Client: My target is a NUDIX hydrolase from Planctomycetota: MPDLWANTRVIGLIQRFDNAYLVCRAAGDPTVPWTFPTGETAPGESCEAAMRRCGESLLGMRLEIDVGQPPIAAVLEGRPMTLRYFFCGVLGERPPQPPRVEHRWVRKDELLTLPVDPLHADVIRWLAQQPL

The starting binder is this nanobody: EVQLQESGGGLVQAGGSLRLSCAASGRTSSIYRMGWFRQAPGKEREFVAEISWSDGSAYYADSVKGRFTISRDNAKNTVYLQMNSLKPEDTAVYYCAAKPRGSPDILYWGQGTQVTVSS

Co-folded model of the target and the binder:
């Protein structure tokens, strides 16, 4: 049986208590749109493990997963993919290495006006509709 | 379904210390994170600190790093905010908040405790 989580793209909705979310983009190019931290599962790796590995490798941050959203079927660059969004918090003050992306904390109402990767348009609208 | 009660506020001189407590009751098994906010007169409520309920890892606003320490006692369902090197700009009502697992936009709030730092 194929691994149902193979070829899954995990996406982190990394949240502070004040309803700010972490957005990131490749360091050194301010023309690229902001996005949420993301990575793909390796063979035999759970989505939760991939999300934690993504936080450490991209951001130097240990992540605590709150809740994963249901998987979404998508096509990215002609490839069928499964997407999974995870709400996360940041753990600790000891990141394992310097971040490979630049990041900023953005309040959820500002997400509607920030130039963000259009892949995330539906989730951003959903976040903006939630109370507080 | 989660009730929060703050205590430990009061009047203190600049450079002094206070320790706030927040006891949680009700459906405390749902708690994912707890934290503190504060609101000075005429200002918006601002984040101060949060702590993971599972392993006690903490995250702080830049304005309080190095001076405030959040900690927890899971057996008592209580979080603490140790505030050192207090400044007049720390004067505010301090609110405890709890975030339940699985509902990322929901916070339960305490009623607040006044902290006043005199010069």
């Amino acid at each position: 049986m194929p691994d149902l989580w193979a070829n899954t793209r995990v996406i982190g909705l990394i949240q502070r208590f004040d309803n700010a979310y972490l957005v990131c983009r490749a360091a050194g190019d301010p023309t690229v749109p902001w996005t949420f931290p993301t990575g793909e599962t390796a063979p035999g790796e759970s989505c939760e493990a991939a999300m934690r590995r993504c936080g450490e490798s991209l951001l130097g941050m240990r992540l605590e997963i709150d809740v994963g959203q249901p998987p979404i079927a998508a096509v990215l660059e002609g490839r069928p993919m499964t997407l999974r969004y995870f709400f996360c918090g940041v753990l600790g003050e000891r990141p394992p290495q310097p971040p490979r992306v630049e990041h900023r904390w953005v309040r959820k109402d500002e997400l509607l006006t920030l130039p963000v990767d259009p892949l995330h348009a539906d989730v951003i609208r959903w976040l903006a509709q939630q109370p507080l | 379904e989660v009730q929060l009660q703050e205590s430990g506020g009061g009047l203190v001189q600049a450079g002094g210390s206070l320790r706030l407590s927040c006891a949680a009751s009700g459906r405390t098994s749902s708690i994912y994170r707890m934290g503190w906010f504060r609101q000075a007169p005429g200002k918006e409520r601002e984040f101060v600190a949060e702590i993971s309920w599972s392993d006690g890892s903490a995250y702080y606003a830049d304005s309080v790093k190095g001076r405030f320490t959040i900690s927890r006692d899971n057996a008592k369902n209580t979080v603490y905010l140790q505030m050192n090197s207090l400044k007049p700009e720390d004067t505010a009502v301090y609110y405890c908040a709890a975030k339940p697992r699985g509902s990322p936009d929901i916070l339960y709030w305490g009623q607040g405790t006044q902290v006043t730092v005199s010069s």

How does it sit?

Consultant: All structures and binding outcomes here come from computation, not measurement. Numbering runs sequentially along each chain, without an antibody scheme. The target's Phe17, on a loop, nestles among binder residues including Arg33, Phe37, Phe47, Glu50 and Lys99. The target's Glu64, on a strand, forms a salt bridge with Arg33 and hydrogen bonds with Ser52 and Ser54. CDR3 reaches toward the target's C-terminus.

Client: What does changing the binder's proline 104 to arginine do?

Consultant: It is predicted to be harmless, but no gain. This CDR3 position keeps its backbone hydrogen bond to the target's Gln15 and trades packing on Val67 for Trp126, apparently an even exchange.

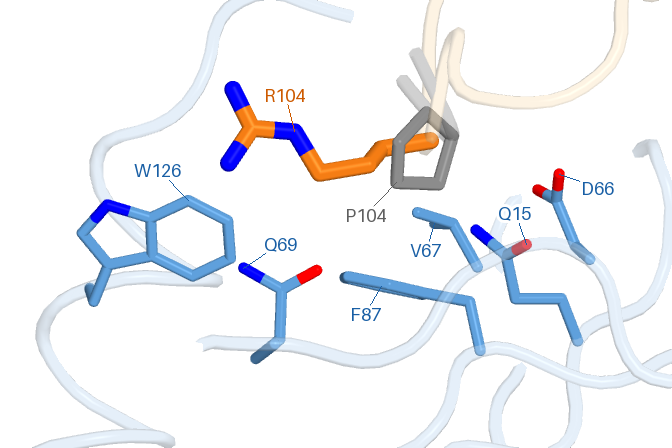
Proline 104 to arginine near Gln15 and Trp126, with old side chains gray, new ones orange and target residues blue. These views use one predicted model apiece and draw its polar contacts as dashes; the text goes by what most predictions agree on, which may be fewer bonds.

Client: And arginine 33 to lysine, alanine 58 to glycine and leucine 107 to threonine?

Consultant: The modelled interaction gets weaker. Lys33 in CDR1 bonds to the target's Gln15 backbone but loses arginine's links to Glu64 and Val90, suggesting that charge alone cannot replace the branched guanidinium group. Thr107 also loosens contact with Phe17, while position 58 stays marginal.

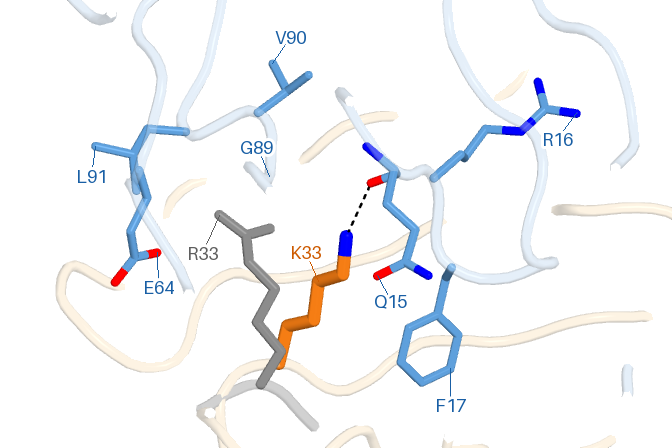
Arginine 33 to lysine, with target Phe17, Glu64 and Val90.

Client: Glycine 35 to glutamine, serine 54 to glycine, alanine 58 to leucine and lysine 99 to tyrosine?

Consultant: The calculation strongly disfavors them, finding no reliable placement. Larger side chains at 35 and 99 may crowd the target's Phe17, and Gly54 lacks the hydroxyl that bonded Glu64.

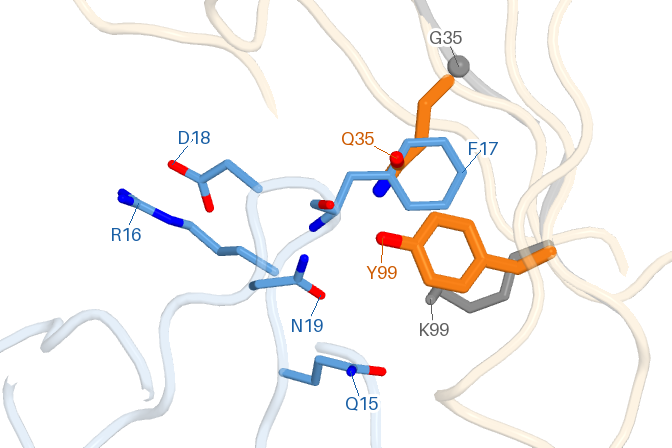
Lysine 99 to tyrosine and glycine 35 to glutamine, overlaid on the earlier pose near target Phe17.

Client: Aspartate 105 to tyrosine?

Consultant: That is predicted to boost binding, and the mutant becomes the current lead. This CDR3 residue moves from the target's Gln130 to Pro131, whose ring plausibly suits an aromatic partner better than a carboxylate. Elsewhere, binder Lys99 gains a hydrogen bond to Gln15, and Ile106 replaces Leu107 against Phe17.

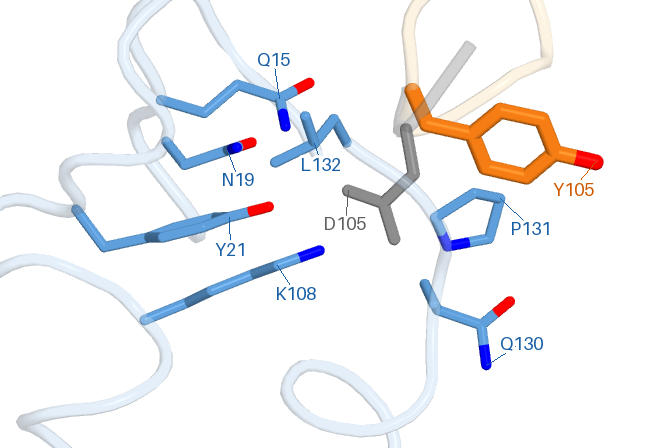
Aspartate 105 to tyrosine beside target Gln130 and Pro131.

Client: Serine 54 to arginine, in CDR2?

Consultant: The modelled interface holds level, so the current lead stays. Packing against the target's Glu64 replaces a hydrogen bond to it; despite the opposite charges, no salt bridge appears.

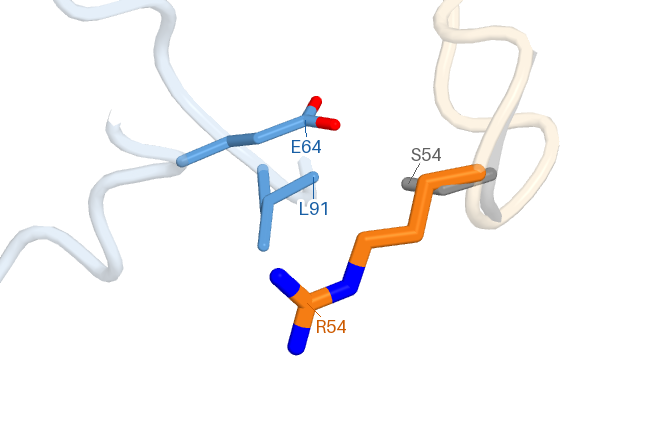
Serine 54 to arginine, with target Glu64 and Leu91.

Client: Glutamate 50 to lysine, serine 54 to isoleucine, serine 57 to valine and serine 103 to aspartate?

Consultant: These are predicted to be very harmful, leaving the pose uncertain. Glu50 hydrogen-bonded to the target's Phe17 backbone and Ser57 to Gly92's; reversing a charge and removing hydroxyls may dismantle CDR2's polar grip. Asp103 might also repel the target's Asp66.

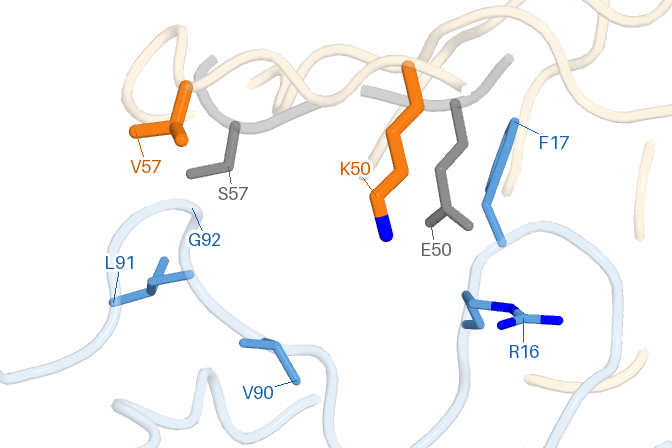
Serine 57 to valine and glutamate 50 to lysine, with target Phe17 and Gly92.

Client: Tyrosine 59 to aspartate, lysine 99 to isoleucine, arginine 101 to lysine and glycine 102 to isoleucine?

Consultant: The modelled interface deteriorates sharply, with no trustworthy pose. All four positions held the target: Tyr59 at Arg16, Lys99 at Gln15 and Asp66, Arg101 at Glu64, and Gly102 at Asp66. Salt bridges may be lost, but no single culprit can be named.

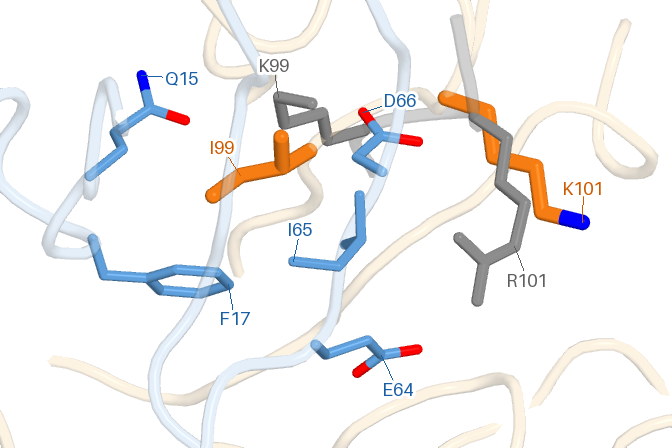
Lysine 99 to isoleucine and arginine 101 to lysine, with target Gln15, Glu64 and Asp66.

Client: Tyrosine 32 to phenylalanine, glycine 35 to aspartate, arginine 101 to tyrosine and serine 103 to threonine?

Consultant: Together they are predicted to diminish binding. Phe32 keeps its packing but loses hydrogen bonds to the target's backbone, and Tyr101 replaces the Glu64 salt bridge with a hydrogen bond. Asp35 and Thr103 make no lasting contact. Binder Arg33 and Phe37 also slip off Phe17, which may contribute.

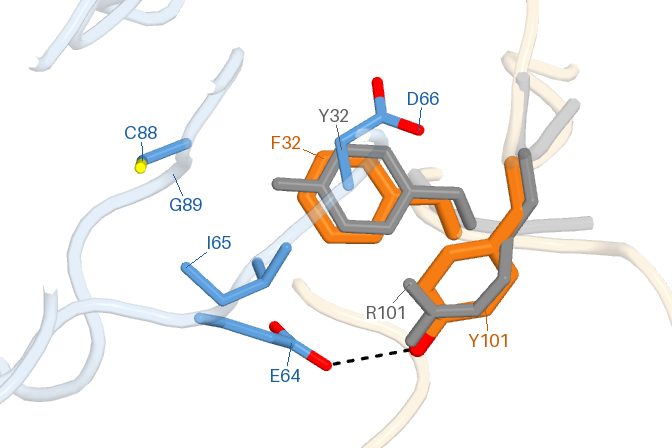
Tyrosine 32 to phenylalanine and arginine 101 to tyrosine, with target Glu64 and Asp66.

Client: Methionine 34 to isoleucine, in CDR1?

Consultant: It is disfavored by the calculation. Both side chains only graze the target's Phe17, so the contacts do not explain why.

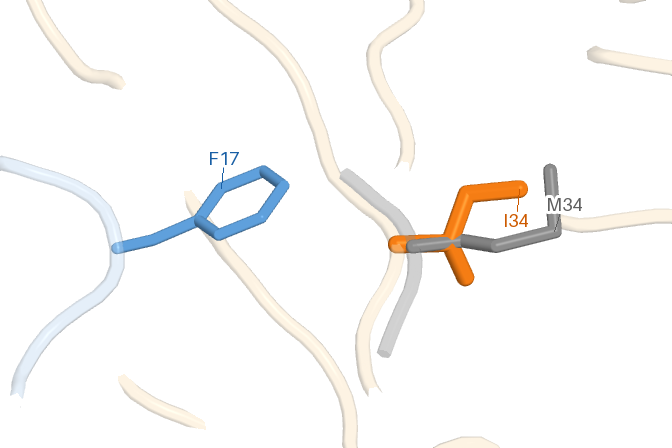
Methionine 34 to isoleucine near target Phe17.

Client: Serine 52 to leucine, arginine 101 to lysine and isoleucine 106 to proline?

Consultant: The modelled interaction gets much weaker. Binder positions 52, 101 and the unedited Arg33 all lose their bonds to the target's Glu64. Pro106 still packs against Phe17 but loses the backbone hydrogen bond with Leu132, perhaps because proline has no amide hydrogen.

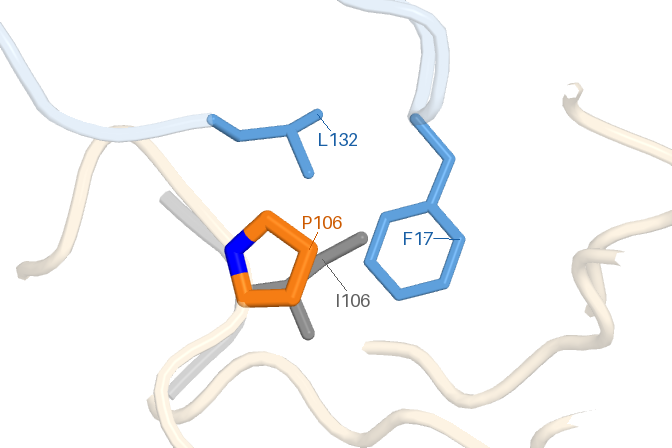
Isoleucine 106 to proline, with target Phe17 and Leu132.

Client: Tyrosine 32 to threonine, arginine 101 to glutamine, glycine 102 to asparagine and proline 104 to leucine?

Consultant: Predicted binding diminishes greatly, and no dependable pose emerges. The ring and positive charge facing the target's Glu64 disappear together. Replacing Gly102 might also distort the backbone that bonded Asp66.

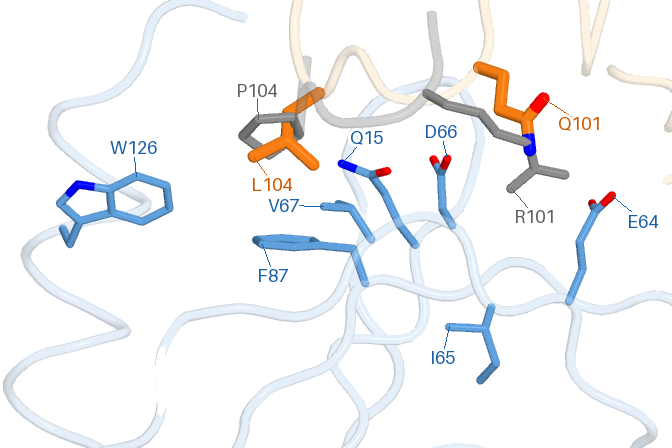
Proline 104 to leucine and arginine 101 to glutamine, with target Glu64, Phe87 and Trp126.

Client: Arginine 33 to phenylalanine, serine 52 to isoleucine and serine 57 to tyrosine?

Consultant: This mutant is heavily disfavored by the calculation, which cannot place it convincingly. Neither Phe33 nor Ile52 can bond to the target's Glu64 as their predecessors did, probably leaving its charge poorly satisfied. Tyr57 adds bulk beside Leu91.

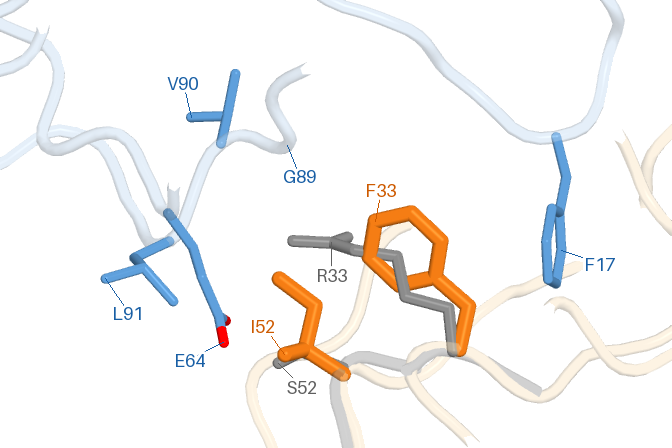
Arginine 33 to phenylalanine and serine 52 to isoleucine, with target Phe17 and Glu64.

Client: Arginine 33 to lysine, serine 54 to arginine, alanine 97 to proline and isoleucine 106 to arginine?

Consultant: The set is predicted to be harmful. Pro97 packs against the target's Phe17, but Lys33 again misses Glu64 and Val90, and Arg106 lets go of Phe17 and Leu132. Since Arg54 was neutral alone, those losses are likelier causes.

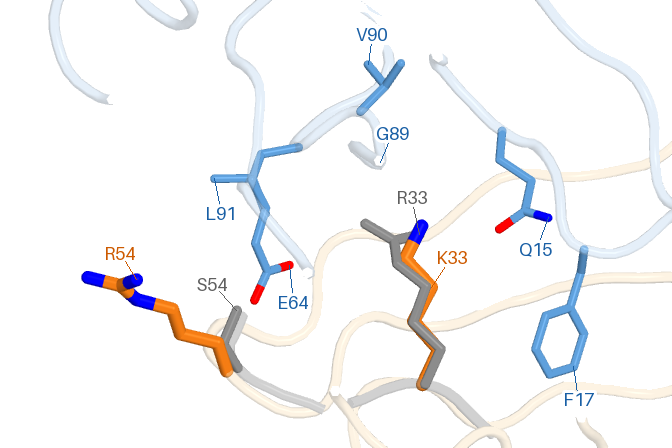
Arginine 33 to lysine and serine 54 to arginine, with target Glu64 and Val90.

Client: Methionine 34 to glutamate, serine 54 to arginine, proline 104 to glycine and tyrosine 105 to phenylalanine?

Consultant: The modelled interface improves, and all four enter the current lead. Phe105 leaves the target's Pro131 for Phe87, Trp126 and Gln130, taking over aromatic neighbors that Pro104 touched. Gly104 may make room for it, and adds a backbone bond to Asp66. Arg54 packs against Glu64 and Leu91, while Glu34 remains peripheral. Credit cannot be divided among them.

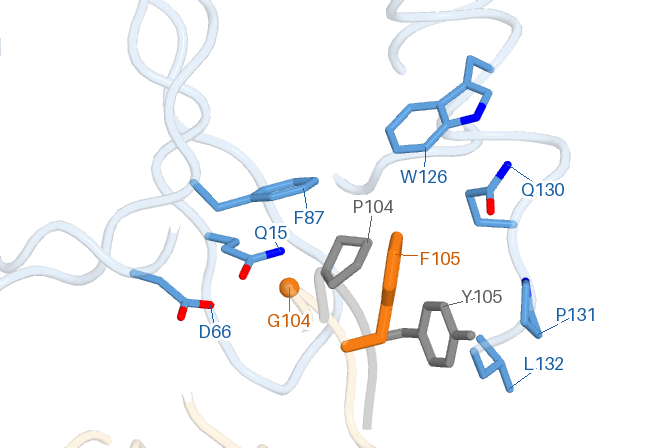
Tyrosine 105 to phenylalanine and proline 104 to glycine, with target Asp66, Phe87 and Trp126.

Client: Tyrosine 32 to phenylalanine, tryptophan 53 to glycine and leucine 107 to alanine?

Consultant: These are predicted to be helpful, and join the current lead. Phe32 gives up its hydrogen bonds but extends its packing to the target's Ile65. Binder Gly102 gains a bond to Gln69 as Gly104 loses one to Asp66. Positions 53 and 107 make no steady contact before or after, and Phe32 also appeared in a disfavored mutant, so the cause is unclear.

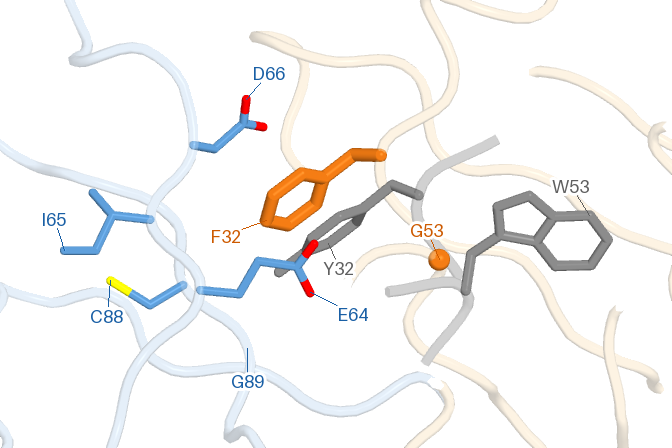
Tyrosine 32 to phenylalanine and tryptophan 53 to glycine, with target Glu64, Ile65 and Asp66.

Client: Aspartate 55 to asparagine, alanine 97 to aspartate and isoleucine 106 to glutamine?

Consultant: The modelled interaction becomes far weaker. Asn55 loses the bond to the target's Gly92. Asp97 and Gln106 put polar groups against Phe17, probably a poor match for its ring, although Gln106 bonds to its backbone. The Leu132 bond goes, and binder Glu44 and Arg45 approach like charges, the target's Glu110 and Arg107.

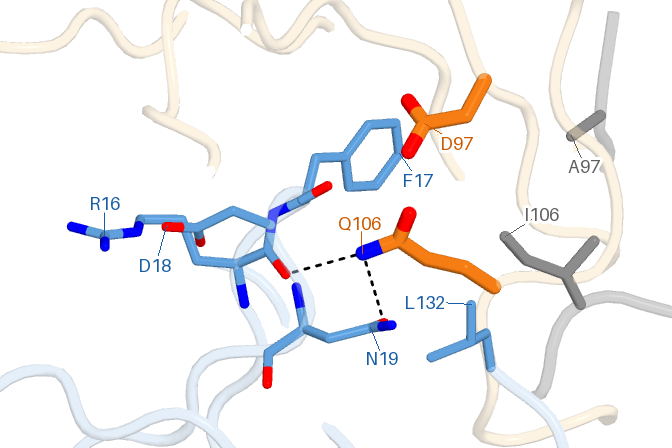
Isoleucine 106 to glutamine and alanine 97 to aspartate, with target Phe17 and Leu132.

Client: Phenylalanine 32 to histidine, glutamate 50 to aspartate and aspartate 55 to tyrosine?

Consultant: They are predicted to diminish binding severely. His32 bonds to the target's Glu64 but leaves Ile65. Asp50, perhaps too short, loses the Phe17 backbone bond, and Tyr55 keeps Leu91 packing without the Gly92 bond. Binder Arg33 also releases Val90.

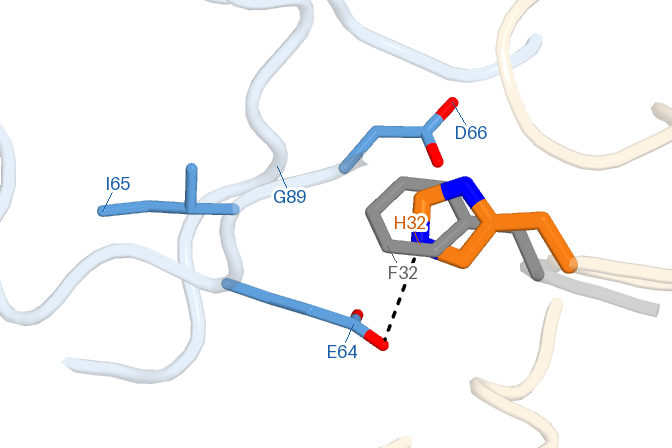
Phenylalanine 32 to histidine, with target Glu64, Ile65 and Asp66.

Client: Which design comes out best?

Consultant: The one carrying Phe32, Glu34, Gly53, Arg54, Gly104, Phe105 and Ala107. It has a confidently modelled interface and is predicted to bind far better than the start: EVQLQESGGGLVQAGGSLRLSCAASGRTSSIFREGWFRQAPGKEREFVAEISGRDGSAYYADSVKGRFTISRDNAKNTVYLQMNSLKPEDTAVYYCAAKPRGSGFIAYWGQGTQVTVSS

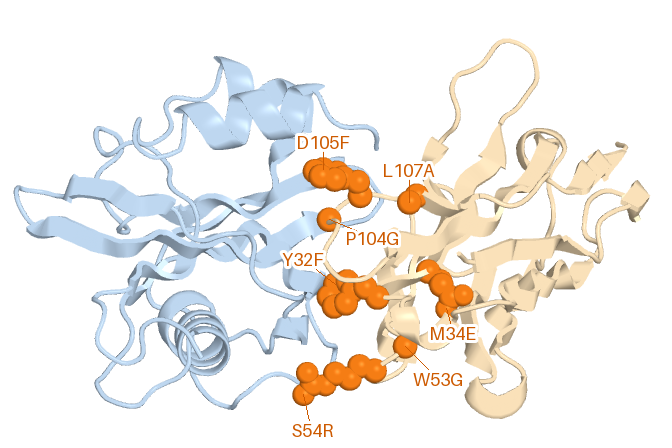
The final complex, with target pale blue, binder pale orange and side chains differing from the start as orange spheres.

Client: So what does this target want?

Consultant: The predictions favor enclosing its Phe17 with binder Phe37, Phe47, Ile106 and the long side chains of Arg33, Glu50 and Lys99. Its Glu64 suits arginine at 33 and a small hydrogen-bonding residue at 52, with an aromatic ring at 32 alongside. Its exposed backbone at Phe17, Val90 and Gly92 suits polar partners: Glu50, Arg33, Asp55 and Ser57. An aromatic residue at 105 is the one gain isolated by a single edit; as phenylalanine beside Gly104, it reaches the target's Phe87 and Trp126.

The predictions argue against isoleucine at 34 and, less certainly because these edits came in groups, against replacing Arg33, Glu50 or Arg101, putting hydrophobic bulk at 52, or placing proline or polar residues at 106.